# Shaping a nanobody interface against a poxvirus interleukin-18-binding protein

The target is the interleukin-18-binding protein of Chordopoxvirinae: MRILFLIAFMYGCVHPYVNADEIKCPNLNIVTSSGEFRCTGCVKFMPNFSYMYWLAKDMRSDEDAKFIEHLGEGIKEDETVSTIDGRIVTLQKVLHVTDTNKFDNYRFTCVLTTIDGVSKKNIWLK

The starting binder is a nanobody: EVQLVESGGGVVQPGGSLRLSCAASGFTFSRSIMYWYRQAAGIERELIASIAPGGKTRYVDSVKGRFTISRDNSENTMYLQMNSLRAEDTGLYYCAARSAKNDNFYFYWGQGTLVTVSS

Predicted structure:
């Protein structure tokens, strides 16, 4: 049995792109409109392994927040939309709350999980 | 206590197949993002595949089309089907999980299972 590792390095090269470290992704932002929450996030590194999703917690319950797909009718989550602009990927994910009576005491959380960590932002129907 | 226990590693010839399993306990598996990482000797662990609670999968280019990640929420188990194995696939394969509890996010690691691809 033999383990073979081949690592190729570009030795002696000056790293030409220092300014990439100065481009920062803004924090998660949520734009609201009638029954709709649009979460926007941004990813620089390995965007293929990022997940954006909504969670919902019944604030009258001791149960942890649930994924939207586990909540039945009156709420749904669109597919994540991604837009590539150079080395930055912008993600958007829309939550639709159509039964506002059923979900009136819920807190909703937009979550962006990346290889670097987790960003989240809460919002309420009110 | 959280446990992630990998199994299914072994020695296989190039072109062969293996199926890895990750048995999970101590957290809510069905609400967790599950990951496979691998580590070749002398280099850092690399993320190779992930699967969301709803089943959406992601792969690095080097394994896309050859490896398939899957999960069985009723058995709290994640799988990695590895086909068309190559020598460069040799390494320790780690299960990992990201789970939420009480508004906090936690990341858990397994101990790893060895995959050796050699003639």
């Amino acid at each position: 049995m033999r383990i073979l590792f081949l690592i190729a390095f570009m030795y002696g090269c000056v790293h030409p792109y220092v300014n990439a470290d100065e481009i920062k992704c803004p924090n998660l932002n949520i734009v609201t409109s009638s029954g709709e929450f649009r979460c926007t996030g941004c990813v620089k590194f390995m965007p293929n392994f990022s997940y954006m999703y909504w969670l919902a917690k019944d604030m009258r319950s001791d149960e942890d927040a649930k994924f939207i797909e586990h909540l039945g009718e009156g709420i749904k989550e669109d597919e994540t939309v991604s837009t590539i602009d150079g080395r930055i990927v912008t993600l958007q994910k829309v939550l639709h709350v159509t039964d506002t009576n059923k979900f009136d005491n819920y807190r909703f959380t937009c979550v962006l999980t990346t290889i670097d960590g987790v960003s989240k932002k809460n919002i309420w129907l009110k | 206590e959280v446990q992630l226990v990998e199994s299914g590693g072994g020695v296989v010839q190039p072109g062969g197949s293996l199926r890895l399993s990750c048995a999970a306990s101590g957290f809510t598996f069905s609400r967790s993002i599950m990951y496979w990482y691998r580590q070749a000797a002398g280099i850092e662990r690399e993320l190779i595949a992930s699967i969301a609670p709803g089943g959406k999968t992601r792969y690095v280019d080097s394994v896309k089309g050859r490896f398939t990640i899957s999960r069985d929420n009723s058995e709290n188990t994640m799988y990695l089907q590895m086909n068309s194995l190559r020598a460069e696939d040799t390494g320790l394969y780690y299960c990992a999980a990201r789970s939420a509890k009480n508004d906090n996010f936690y990341f858990y690691w397994g101990q790893g299972t060895l995959v050796t691809v050699s003639s």

Residues are numbered sequentially along each chain, not by an antibody scheme. All structures and binding outcomes here are predictions, with no affinity measurements behind them.

The site spans strands and loops of the target. Its aromatic Phe49 and Tyr51 meet the binder's CDR2, helped by framework Leu47 and Val60 and by Ile33 of CDR1. The target loop bearing Asp64 and Phe67 meets binder Arg31 and Pro53. CDR3 lies against target strand residues Val111 and Val118, and its Asp103 forms a salt bridge with target Arg107. Each design is made from, and compared with, the best so far, called the incumbent.

## Around target Phe49 and Tyr51

Consider isoleucine 33 to threonine with tyrosine 59 to arginine, a pair predicted to worsen binding. Binder Ile33 rests against target Tyr51 and Thr113, whereas Tyr59 in CDR2 only grazes target Asn48 and Phe49. The variant cannot be placed reliably on the target. Lost hydrophobic contact or the added charge could be responsible, and the starting design stays.

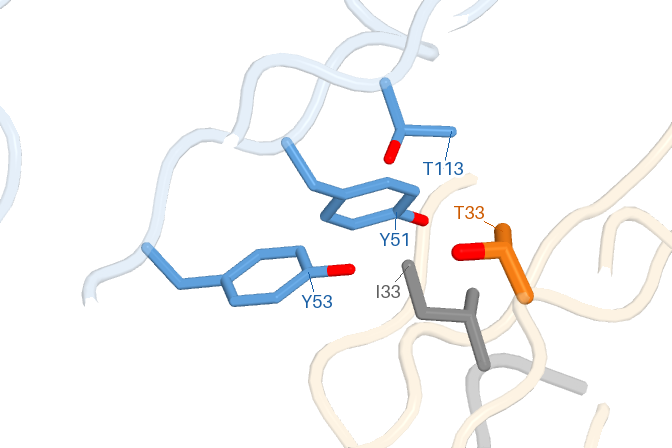
Isoleucine 33 to threonine, with the old side chain in gray, the new in orange, and target Tyr51, Tyr53 and Thr113 in blue. Here and below, any dashes link polar atoms that lie close in one sampled model; some don't hold up in repeat predictions, and the text doesn't count them.

Introducing arginine 58 to asparagine and asparagine 104 to valine increases predicted affinity. In CDR2, Asn58 keeps the arginine's hydrogen bond to the target Asn48 backbone and its packing against Asn48 and Phe49, but now hydrogen bonds to target Tyr51 instead of lying against it. Binder Lys56 loses its backbone bond to that tyrosine. Position 104 in CDR3 makes no stable contact either way, so the shorter polar residue at 58 is the likelier contributor, though it is not tested alone. Both mutations are carried forward.

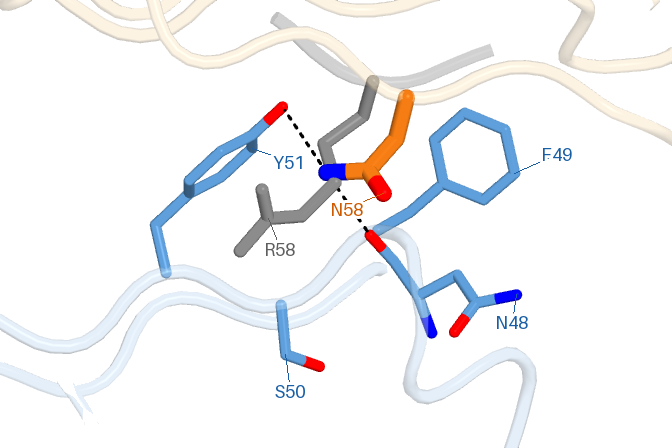
Arginine 58 to asparagine, beside target Asn48, Phe49, Ser50 and Tyr51.

## CDR3 and the target strands

The predicted outcome of tyrosine 59 to leucine with phenylalanine 105 to histidine is a large loss of binding. Binder Tyr59 merely brushes target Phe49, while Phe105 in CDR3 covers target Val111 and Val118. No dependable complex emerges, but a polar imidazole is plausibly a poor partner for two valines.

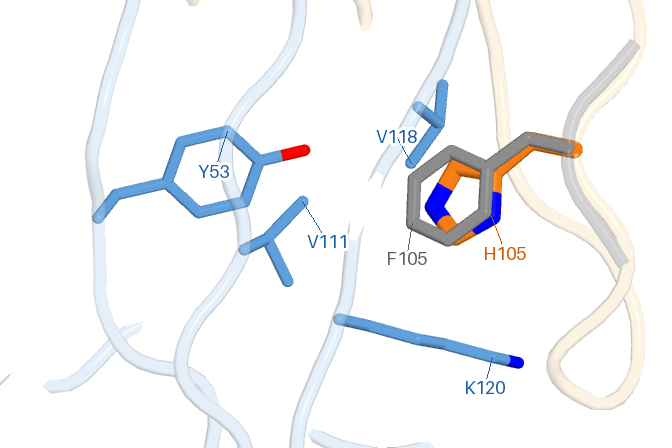
Phenylalanine 105 to histidine, overlaid on the incumbent's pose near target Val111, Val118 and Lys120.

Consider next serine 50 to isoleucine with phenylalanine 105 to serine, which is expected to weaken binding greatly. Ser50 in CDR2 contacts target Phe49 and Tyr51 and hydrogen bonds to the latter. Isoleucine lacks its hydroxyl, and serine at 105 offers the target valines little hydrophobic surface. With the variant's placement uncertain, either could matter.

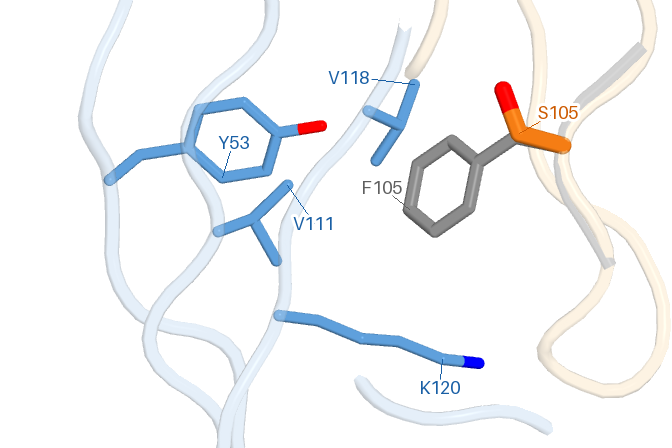
Phenylalanine 105 to serine, overlaid on the incumbent's pose near target Val111, Val118 and Lys120.

Introducing arginine 98 to lysine alone sharply decreases predicted affinity. In the incumbent, this CDR3 arginine lies along target Thr113, Gly117 and Val118; the lysine variant finds no convincing binding mode. Since the positive charge is retained, the position probably depends on arginine's reach or its broad, flat guanidinium group.

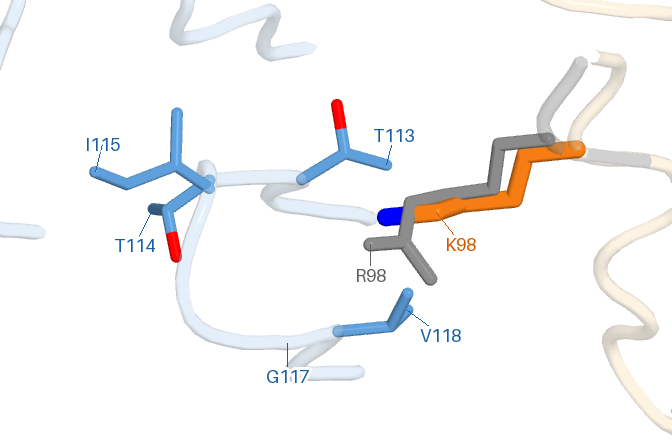
Arginine 98 to lysine, beside target Thr113, Gly117 and Val118.

The computed outcome of serine 50 to tryptophan with arginine 98 to glutamine is a severe loss, with no trustworthy structure. Glutamine may be too short to reproduce the arginine's contacts with the target strands, and tryptophan may crowd target Phe49 and Tyr51, where a small serine fits.

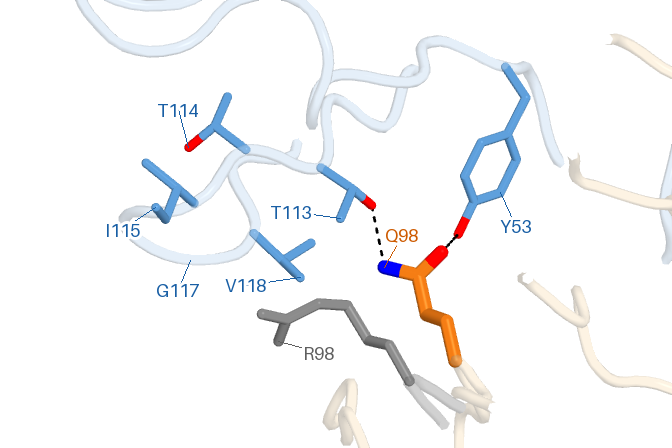
Arginine 98 to glutamine, beside target Tyr53, Thr113, Gly117 and Val118.

## The target loops and their neighbours

Consider serine 50 to asparagine with asparagine 102 to arginine, which is modelled as binding far less well. In the incumbent, Asn102 of CDR3 hydrogen bonds through its backbone to target Asp64. Arginine might seem suited to that acidic neighbour, yet the variant has no well-defined placement. A changed CDR3 conformation, or disturbance of the bond from binder Ser50 to target Tyr51, could explain this.

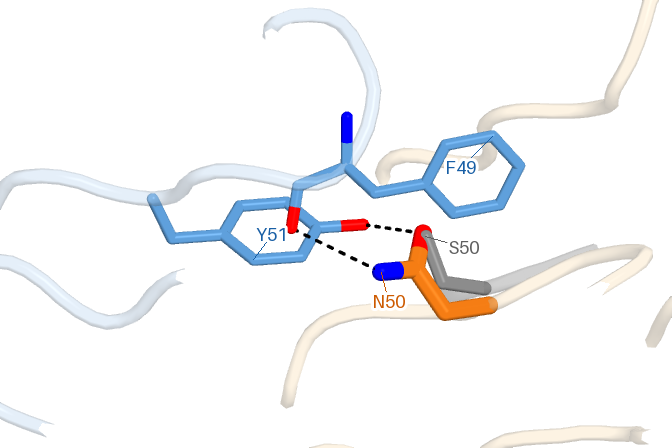
Serine 50 to asparagine, beside target Phe49 and Tyr51.

Introducing lysine 56 to valine and asparagine 58 to phenylalanine into CDR2 greatly lowers predicted affinity. Binder Lys56 leans on target Tyr51, and Asn58 hydrogen bonds to target Asn48 and Tyr51. The new contacts are unresolved, but phenylalanine cannot supply those bonds, suggesting that even an aromatic patch can need polar partners.

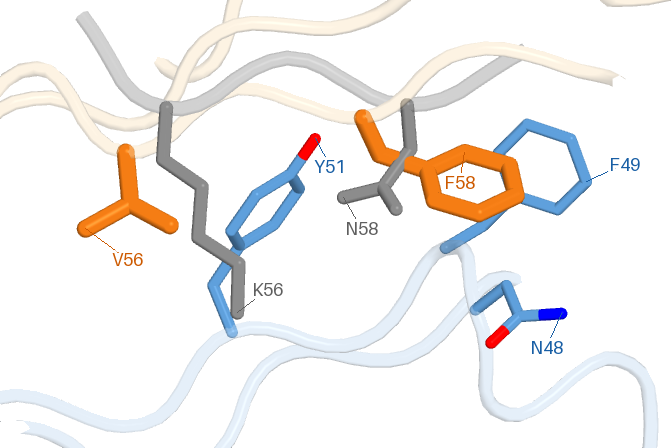
Asparagine 58 to phenylalanine and lysine 56 to valine, beside target Asn48, Phe49 and Tyr51.

The outcome of arginine 31 to glutamate with proline 53 to methionine is essentially no change in predicted binding. In CDR1, Glu31 keeps contact with target Phe67 and exchanges a hydrogen bond to the target Ala65 backbone for one to His70. In CDR2, Met53 still meets target Phe67 and also reaches Tyr53. Gains and losses may cancel, and the incumbent stays.

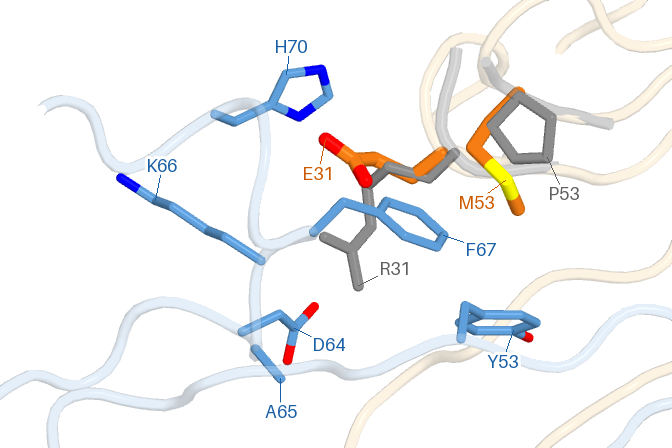
Arginine 31 to glutamate and proline 53 to methionine, beside target Tyr53, Ala65, Phe67 and His70.

Consider asparagine 102 to leucine with phenylalanine 105 to leucine, which is predicted to impair binding severely. No reliable arrangement is found. Leucine keeps position 105 hydrophobic, so target Val111 and Val118 may need the larger, flat ring, although the mutation at 102 could instead disturb the backbone bond to target Asp64.

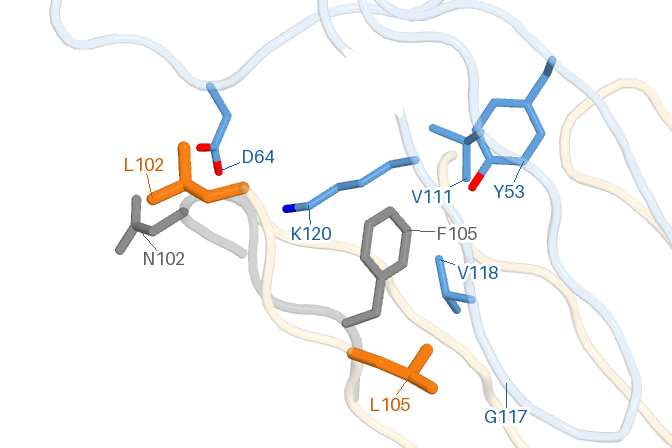
Phenylalanine 105 and asparagine 102, each to leucine, overlaid on the incumbent's pose near target Asp64, Val111 and Val118.

Introducing arginine 31 to asparagine and asparagine 102 to glycine decreases computed affinity. Binder Asn31 still meets target Phe67 but loses the bond to Ala65, and binder Gly102 scarcely reaches target Asp64. Binder Arg98 also loses contact with target Gly117, consistent with glycine loosening CDR3.

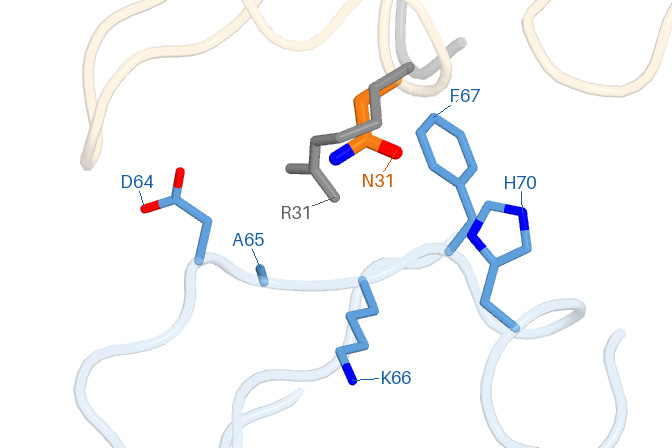
Arginine 31 to asparagine, beside target Asp64, Ala65 and Phe67.

## Target Tyr51 and the Phe67 region

The predicted outcome of isoleucine 33 to tyrosine with asparagine 58 to histidine is a large loss. Both binder positions adjoin target Tyr51 in the incumbent. Two new rings could crowd it or upset the hydrogen bonding from position 58, though no credible complex is available to show this.

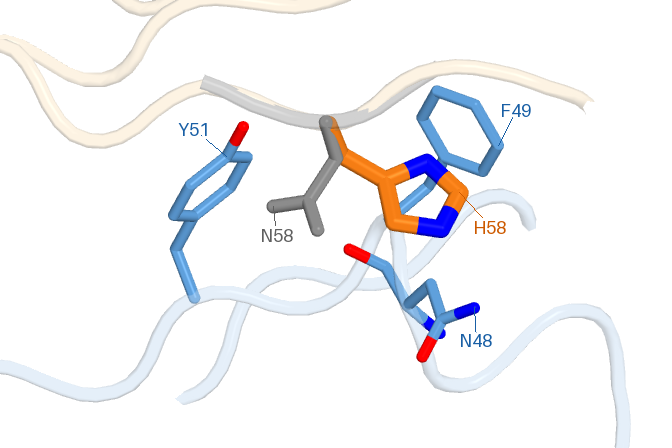
Asparagine 58 to histidine, overlaid on the incumbent's pose near target Asn48, Phe49 and Tyr51.

Consider arginine 31 to threonine with asparagine 102 to glycine, which is expected to make binding much worse. The bonds to target Ala65 and Asp64 are again at stake, and this time the binder has no settled placement. Only position 31 differs from the earlier Gly102 design, so branched threonine appears less suitable than asparagine in that background.

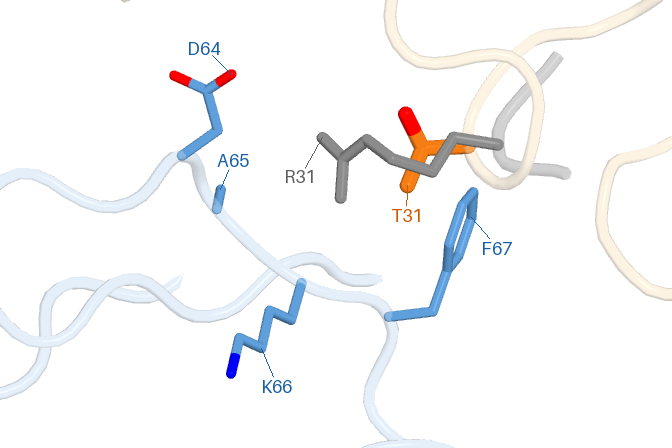
Arginine 31 to threonine, beside target Asp64, Ala65 and Phe67.

Introducing isoleucine 33 to glycine and serine 50 to leucine greatly increases predicted affinity. Binder Gly33 gives up target Thr113 and only skims Tyr51, while binder Leu50 sits against target Phe49 and Tyr51. That tyrosine loses its hydrogen bonds from binder positions 50 and 58 but gains packing from Pro53. Removing the isoleucine may make room for leucine and a closer hydrophobic fit. The earlier replacements at 50 all retained Ile33, which fits this reading, but each also carried a second mutation. Neither change can be credited alone, and both enter the incumbent.

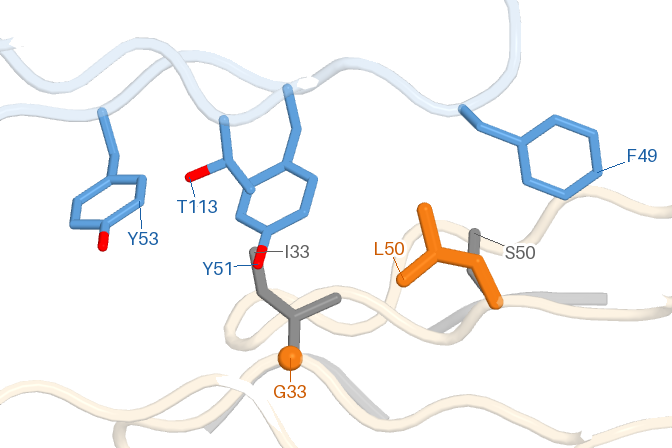
Serine 50 to leucine and isoleucine 33 to glycine, beside target Phe49, Tyr51, Tyr53 and Thr113.

The outcome of alanine 100 to phenylalanine is an improvement in modelled binding. Ala100 in CDR3 hardly contacts target Asp64, whereas the phenyl ring reaches target Leu55, probably burying more hydrophobic surface. Binder Arg31 exchanges its bond to target Ala65 for a salt bridge with Asp64, and binder Lys56 gains a hydrogen bond to the target Ser50 backbone. The mutation is kept.

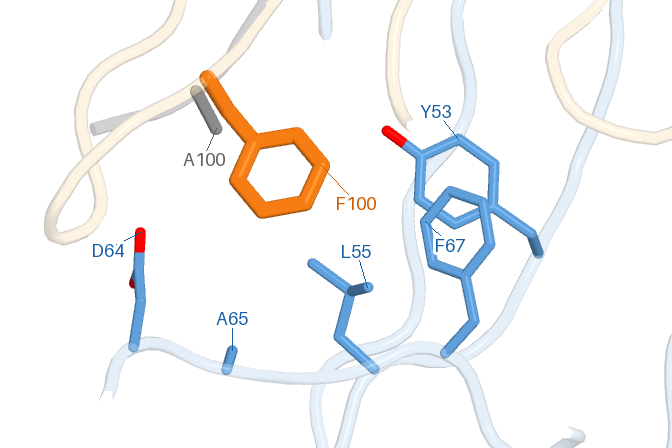
Alanine 100 to phenylalanine, beside target Tyr53, Leu55, Asp64 and Phe67.

## The whole interface

The best design, predicted to bind far better than the start, carries Gly33, Leu50, Asn58, Phe100 and Val104: EVQLVESGGGVVQPGGSLRLSCAASGFTFSRSGMYWYRQAAGIERELIALIAPGGKTNYVDSVKGRFTISRDNSENTMYLQMNSLRAEDTGLYYCAARSFKNDVFYFYWGQGTLVTVSS

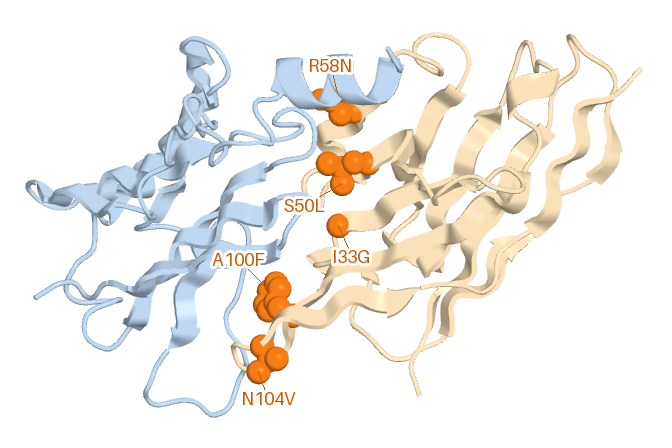
The final complex, with the target in pale blue, the binder in pale orange, and side chains differing from the start as orange spheres.

The predictions favor a hydrophobic surround for target Phe49 and Tyr51, built from binder Leu47, Leu50, Ala52, Pro53 and Val60, with glycine at 33 accompanying the leucine at 50. At its edge, they favor a compact polar Asn58 bonded to the target Asn48 backbone. In CDR3 they favor arginine at 98 against target Gly117 and Val118, and phenylalanines at 100 and 105 against target Leu55 and the two valines, respectively. Binder Asp103 retains its salt bridge to target Arg107, although it is never varied, and binder Arg31 and Asn102 hold the target's Asp64 loop.

The clearest change to avoid is lysine at binder position 98. With less certainty, because the mutations come in pairs, the predictions also disfavor smaller or polar residues at 105, rings at 58, short neutral residues at 31 and replacement of Asn102. Overall, they suggest that this target rewards side chains that fit together against its hydrophobic surface, even at the cost of some hydrogen bonding.